Biochemist: The target is an OB domain-containing protein, with this sequence: MASRHYRRVADRMSGAEFDAKVKARIEEWGGLLDTDAAGLLVLEAMGVDVAEWSPIAKLEENAEVSIRGEVVAVTPVREFTRQDGTKGRVVNVTVRDSTGACRVVLWDDDVELAAGGRLKVGGVLRCLDCFVRRTNFGLEVGRGKFGAVLPE

The starting minibinder is: SKLREKFEALAERYLEIAKKAGMGEIFLREFKRLAQGSLEDLEEAGASDMESTIRKALKNAVMIAVAIAASQ

Computed backbone of the complex, before any changes:
């Protein structure tokens, strides 16, 4: 039983119904999915958010997290020069959920989210597989090498 | 390495599953990219070849690839 994923939909279906959907996915995929992967796909097919969002108030330094929240501020794009002489760009975004707010830092190509108009005050930003670090200005969230920053 | 062999074998099983189930090109491309990057990070960190470590990385890759594909 994929009980971990079932908790996400327990208000909408029985455990038996969920297990049947998981079993159908495993059969559809020729038995190559495990229960956990099949459970993720069942959630996705139901439109359930598969990410495990961390509350912003509970972020801790050096954690790897995913967060979702409202964009409440976006700084101007700033340019800088790295030690090797190449140019970089940075934008700071303040994101708020029901528990708190934090700074999300966008580097280089990710800056195009702001410059391209997809990232706006009042919109929602999803930050997947990000790292939390402490700075002189508090906790900062940055995209990991394999994470994603996705305006909704 | 032993980590790479185990990782690639399990990742390929996920890809075959996804193709058979008709997952779109965006999911397939992003899952491959994320899986390869995760493997490189694990190798660089000297991570163990435990299946739980590999499954965690591949599950995260699935989750992120799904989110990316759903955003298109």
């Amino acid at each position: 039983m994929a009980s971990r994923h079932y908790r996400r939909v327990a208000d909408r279906m029985s455990g038996a119904e969920f297990d049947a959907k998981v079993k159908a996915r495993i059969e559809e995929w020729g038995g190559l999915l495990d229960t956990d992967a099949a459970g993720l796909l069942v959630l996705e097919a139901m439109g359930v958010d598969v990410a495990e969002w961390s509350p912003i108030a509970k972020l801790e330094e050096n954690a790897e997290v995913s967060i979702r929240g409202e964009v409440v501020a976006v700084t101007p794009v700033r340019e800088f020069t790295r030690q090797d002489g190449t140019k970089g760009r940075v934008v700071n975004v303040t994101v708020r959920d029901s528990t708190g707010a934090c700074r999300v830092v966008l580097w280089d190509d990710d800056v195009e989210l702001a410059a391209g108009g997809r990232l706006k005050v009042g919109g929602v930003l999803r930050c997947l597989d990000c790292f939390v670090r402490r700075t002189n200005f508090g906790l900062e969230v940055g995209r990991g090498k394999f994470g994603a920053v996705l305006p909704e | 390495s032993k980590l790479r062999e185990k990782f690639e074998a399990l990742a390929e099983r996920y890809l075959e599953i996804a193709k058979k189930a008709g997952m779109g090109e965006i999911f397939l491309r992003e899952f491959k990219r994320l899986a390869q990057g995760s493997l490189e990070d694990l190798e660089e960190a000297g991570a163990s070849d435990m299946e739980s470590t590999i499954r965690k990385a591949l599950k995260n890759a699935v989750m992120i690839a799904v989110a990316i594909a759903a955003s298109q």

Structural biologist: All the structures and binding effects here are computed predictions, not measurements.

Biochemist: What does mutating the binder's isoleucine 17 to valine do in helix 1?

Structural biologist: It is expected to help. Both side chains rest against target Trp29 and Leu32, so the local contacts don't explain the gain, though binder Ser38 now meets target Phe146. This mutant becomes the parent for further mutations.

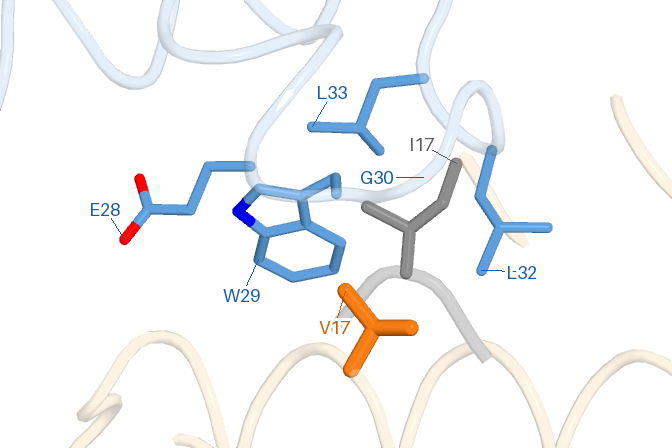
Isoleucine 17 to valine, with the old side chain gray, the new one orange, and target residues, including Trp29 and Leu32, blue. In every panel, a dashed line is a polar contact in that particular model; a bond that most other predictions lack is treated as absent in the text.

Biochemist: And next door, alanine 18 to leucine?

Structural biologist: That gives a far poorer predicted binder. Alanine sits against target Trp29, whereas the leucine mutant cannot be placed reliably. There may be room for only a small side chain.

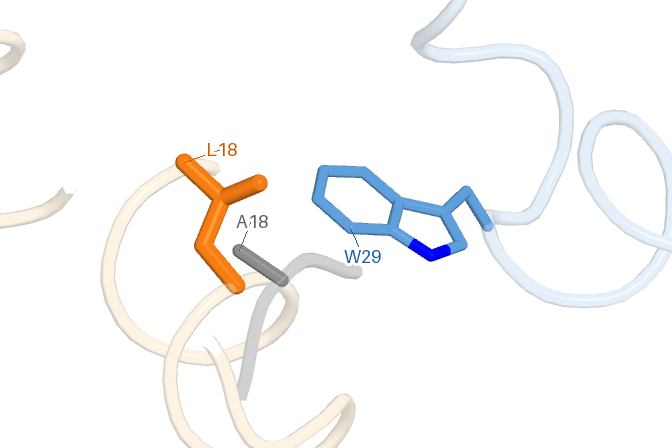
Alanine 18 to leucine, beside target Trp29.

Biochemist: What about methionine 23 to tyrosine, in the loop after helix 1?

Structural biologist: It is expected to help greatly. Tyrosine keeps methionine's packing against target Trp29 and adds hydrogen bonds to that residue and target Arg25, as a ring bearing a hydroxyl can. Binder Tyr14 and Val62 also gain contact with Trp29, while binder Ala21 loses it. This is the new parent.

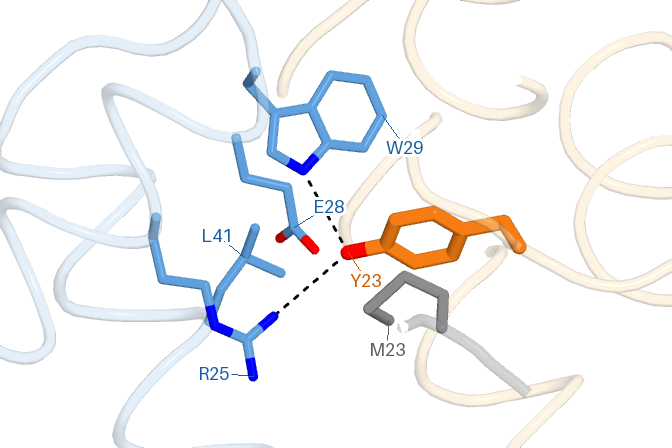
Methionine 23 to tyrosine, with target Arg25 and Trp29.

Biochemist: Suppose we change that tyrosine 23 to leucine?

Structural biologist: Predicted binding is much poorer, so tyrosine stays. No dependable binding arrangement emerges. Leucine lacks both ring and hydroxyl, suggesting that hydrophobicity alone is insufficient beside target Trp29.

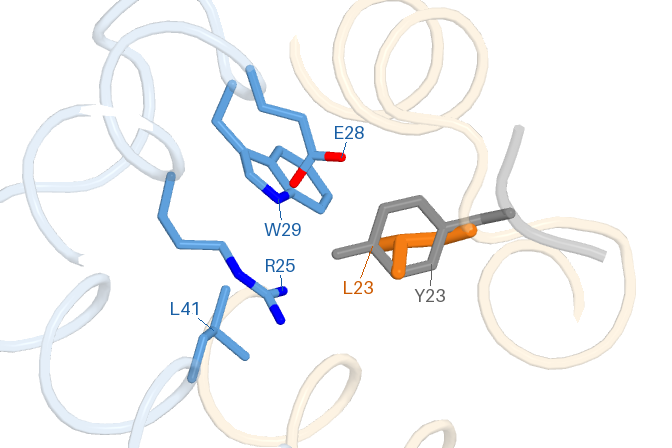
Tyrosine 23 to leucine, overlaid on the parent's pose near target Arg25 and Trp29.

Biochemist: How does glycine 37 to leucine fare in helix 2?

Structural biologist: It is expected to hurt. Glycine only grazes target Lys145 and Phe146. Leucine packs against Phe146, but binder Asn60 and Ile64 lose contact with target Asp129, and binder Tyr23 loses its bond to target Arg25. The bulk may shift the binder.

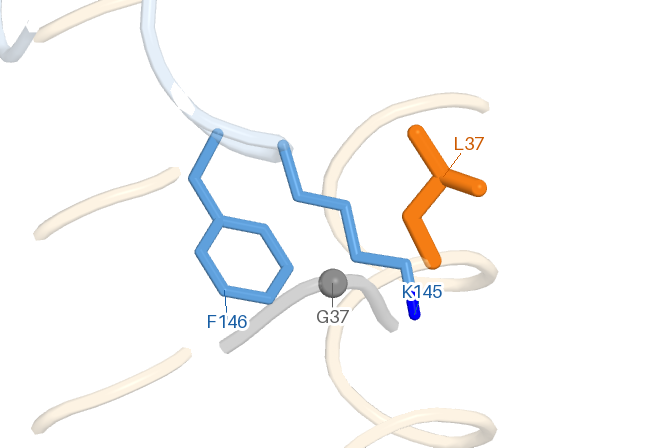
Glycine 37 to leucine, beside target Lys145 and Phe146.

Biochemist: And serine 71 to glutamine, at the end of helix 3?

Structural biologist: This mutant is a poorer predicted binder. Serine's backbone hydrogen-bonds to target Arg118 in the parent; glutamine lies against target Leu150 instead. That packing perhaps fails to repay the lost bond.

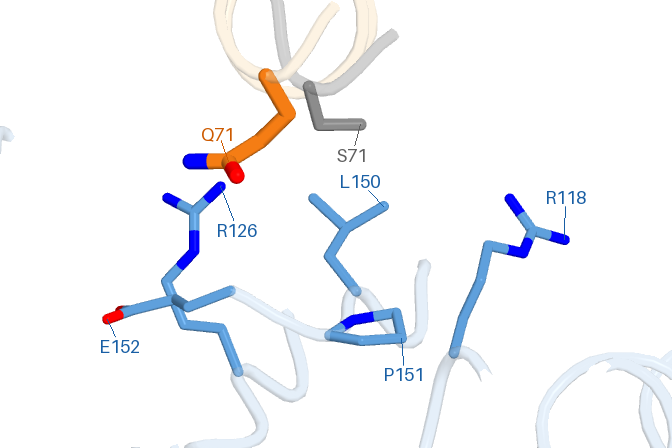
Serine 71 to glutamine, with target Arg118, Arg126 and Leu150.

Biochemist: What does arginine 55 to tryptophan do, earlier in that helix?

Structural biologist: Predicted binding is essentially unchanged, and the parent stays. A hydrogen bond to the backbone of target Leu32 gives way to packing against the same residue, apparently an even trade.

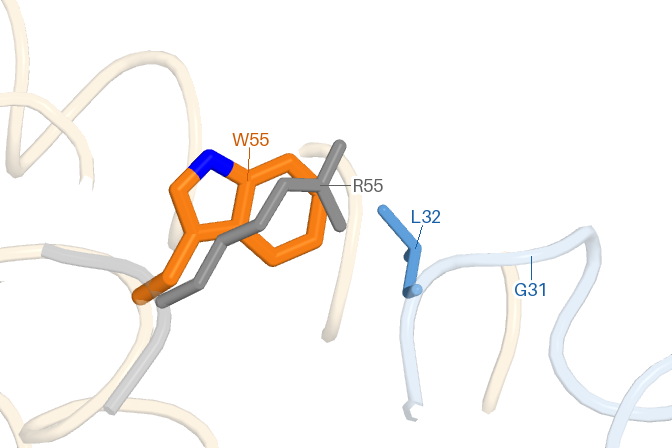
Arginine 55 to tryptophan, near target Gly31 and Leu32.

Biochemist: What about isoleucine 68 to glutamine, also in helix 3?

Structural biologist: It is expected to hurt badly. Isoleucine packs against target Ala148, while polar glutamine only brushes target Arg126 and Leu150. Contacts around target Phe146 rearrange, and binder Tyr23 loses its hydrogen bonds. A nonpolar side chain may keep this helix seated.

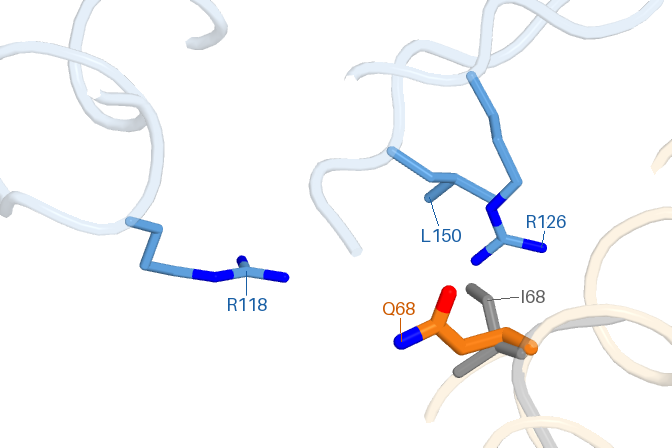
Isoleucine 68 to glutamine near target Arg126 and Leu150, with the parent overlaid on the mutant's pose.

Biochemist: How about tyrosine 14 to phenylalanine in helix 1, together with arginine 33 to lysine in helix 2?

Structural biologist: The pair makes a far poorer predicted binder. Phenylalanine still touches target Trp29 and Leu32 but, lacking the hydroxyl, loses the hydrogen bond to Leu32's backbone. Arginine sits near the like-charged target Arg143, whereas lysine finds no lasting contact. The lost bond may matter, but neither mutation is tested alone.

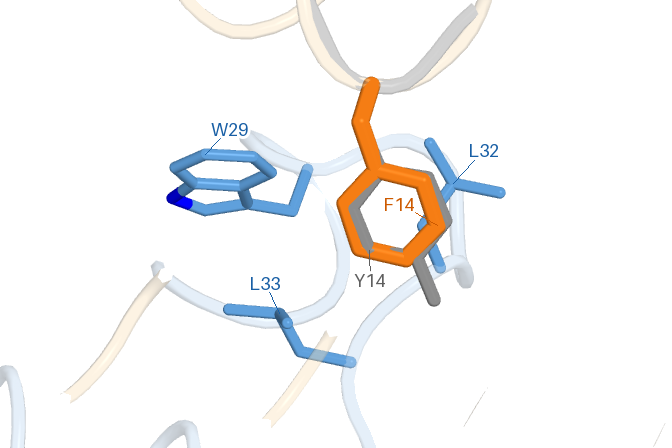
Tyrosine 14 to phenylalanine near target Trp29 and Leu32, with the parent overlaid on the mutant's pose.

Biochemist: What if we return valine 17 to isoleucine?

Structural biologist: That is expected to hurt considerably. Valine touches target Trp29 and Leu32, but isoleucine now reaches only Trp29. Both comparisons favor valine, perhaps because the smaller side chain fits more easily.

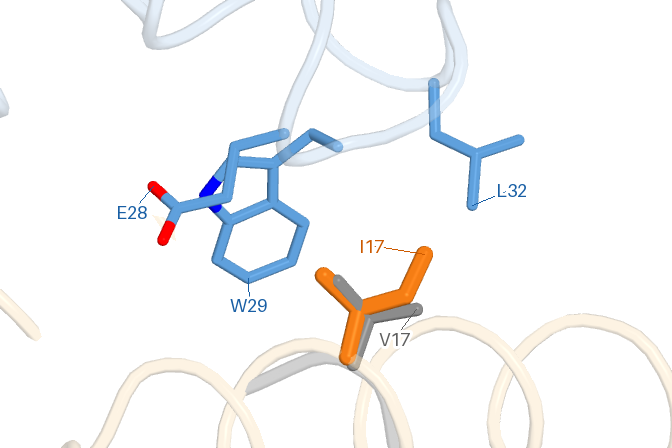
Valine 17 to isoleucine near target Trp29 and Leu32, with the parent overlaid on the mutant's pose.

Biochemist: And serine 38 to glutamate in helix 2, with isoleucine 64 to arginine in helix 3?

Structural biologist: This is a far better predicted binder, and it becomes the parent. Glutamate packs against target Phe146, which serine hardly reaches. Arginine exchanges isoleucine's packing against target Leu128 and Asp129 for salt bridges to target Glu64 and Asp129, and also lies against Phe146. Binder Asp41 pairs with target Lys145, although binder Tyr23 loses its hydrogen bonds. A positive charge plausibly suits the acidic patch, but the credit belongs to the pair.

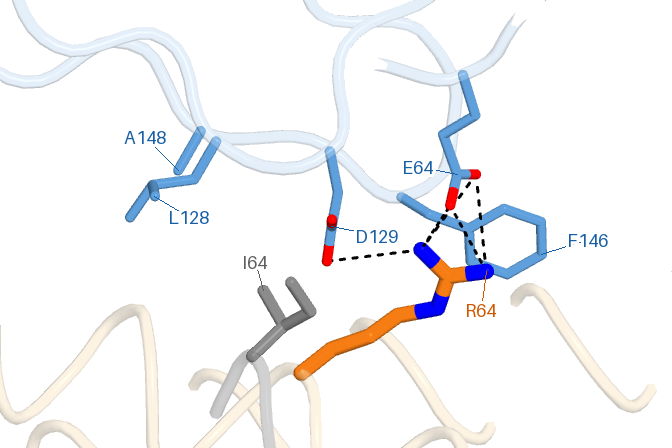
Isoleucine 64 to arginine, with target Glu64, Asp129 and Phe146.

Biochemist: What does arginine 55 to lysine do?

Structural biologist: It makes little predicted difference and isn't kept. Lysine retains the hydrogen bond that arginine now makes to the backbone of target Gly31, but loses the packing against target Leu32. The position seems tolerant.

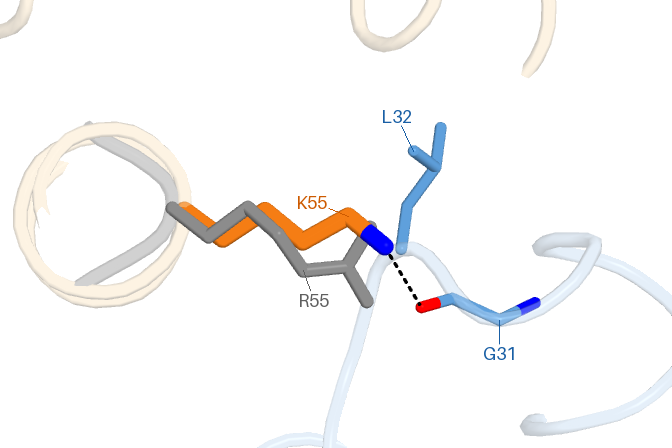
Arginine 55 to lysine, beside target Gly31 and Leu32.

Biochemist: How about lysine 59 to isoleucine in helix 3, plus glutamine 72 to methionine at the tail?

Structural biologist: Predicted binding stays about level, so the parent remains. Lysine touches target Ala37 and forms a salt bridge with target Asp34; isoleucine instead packs against target Leu33 and Asp34. Methionine, like glutamine, rests on target Leu150. New packing may offset the lost bridge, though the mutations' effects can't be separated.

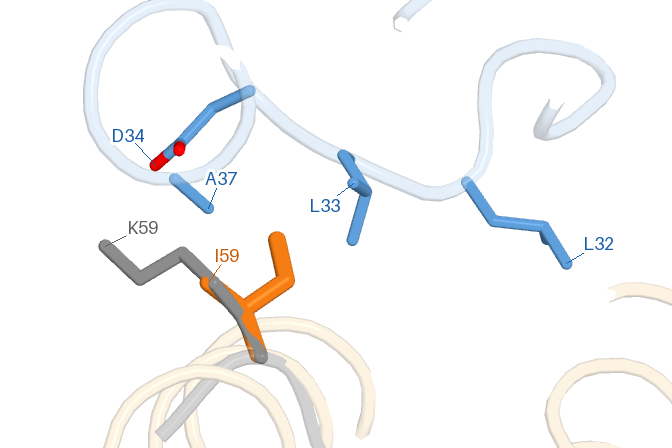
Lysine 59 to isoleucine, with target Leu33, Asp34 and Ala37.

Biochemist: And glycine 37 to aspartate?

Structural biologist: It is expected to hurt a great deal. Aspartate presses against target Lys145 and Phe146, which glycine only skims, but forms no salt bridge, and binder Gln72 loses target Leu150. As with leucine, a side chain here may crowd the interface.

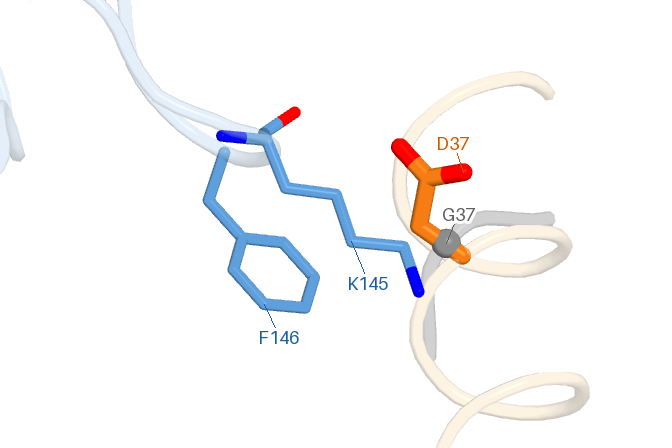
Glycine 37 to aspartate, beside target Lys145 and Phe146.

Biochemist: What happens with alanine 18 to phenylalanine and arginine 64 to lysine?

Structural biologist: The result is a much poorer predicted binder. Lysine preserves arginine's salt bridges and packing. Phenylalanine still touches target Trp29, but binder Tyr14 and Val62 no longer do. Crowding at position 18 would fit the leucine result, although lysine may also contribute.

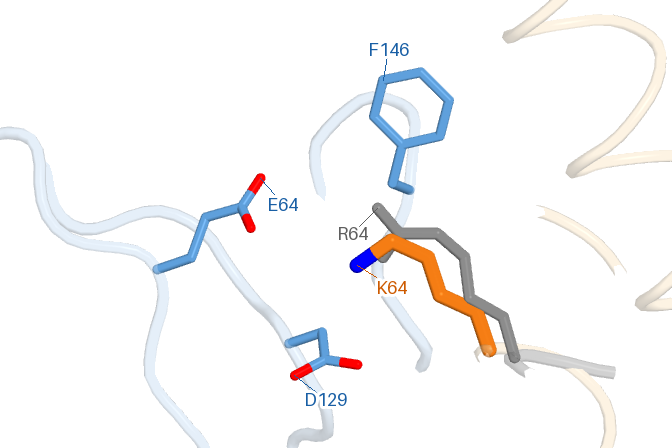
Arginine 64 to lysine, with target Glu64, Asp129 and Phe146.

Biochemist: And tyrosine 14 to arginine, with arginine 33 to glutamate?

Structural biologist: Together they are expected to hurt severely, and the binder sits differently. Binder Arg14 touches target Trp29 but loses target Leu32, bonding to the backbone of target Glu28 instead. Glutamate might be expected to attract target Arg143, yet it makes no stable contact, forfeiting arginine's hydrogen bonds to the backbone of target Lys145 and Gly147. Either mutation could be responsible.

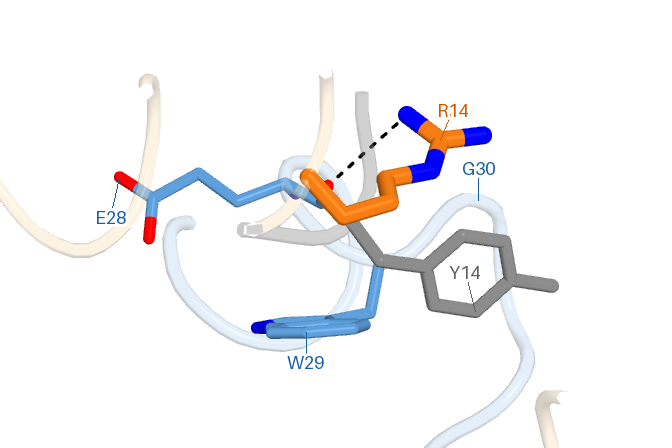
Tyrosine 14 to arginine near target Glu28 and Trp29, with the parent overlaid on the mutant's pose.

Biochemist: Which design comes out best overall?

Structural biologist: The one carrying Val17, Tyr23, Glu38 and Arg64, a far better predicted binder than the start: SKLREKFEALAERYLEVAKKAGYGEIFLREFKRLAQGELEDLEEAGASDMESTIRKALKNAVMRAVAIAASQ

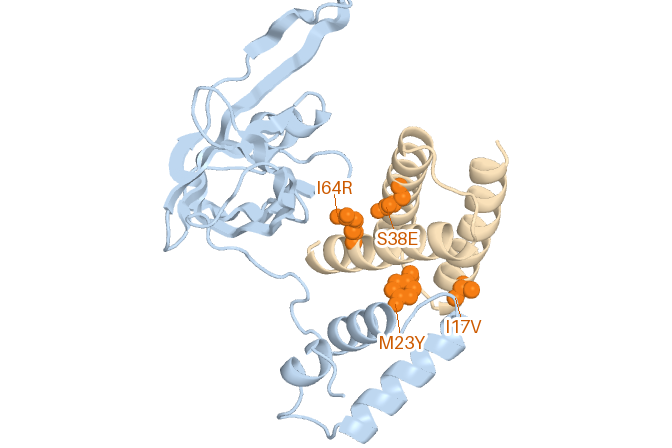
The final complex, with the target pale blue, the binder pale orange, and side chains that differ from the start as orange spheres.

Biochemist: So what does this target want from a binder?

Structural biologist: Around target Trp29 and Leu32, the predictions favor closely fitted packing: valine at binder position 17, a small alanine at 18 and tyrosine at 23. Tyrosine probably suits 14 too, where it both packs and hydrogen-bonds.

Around target Glu64, Asp129 and Phe146, they favor a long, positive arginine at 64 together with glutamate at 38. Binder Arg33 may help by holding the nearby target backbone, though the evidence for it and Tyr14 comes only from paired mutations. Nonpolar isoleucine is preferred at 68, against target Ala148, and serine at 71.

Position 55 tolerates the changes tried, as do 59 and 72 together. The predictions argue against bulk at 18, isoleucine at 17, leucine at 23, glutamine at 68 or 71, and replacing glycine at 37, even when the replacement adds local contacts.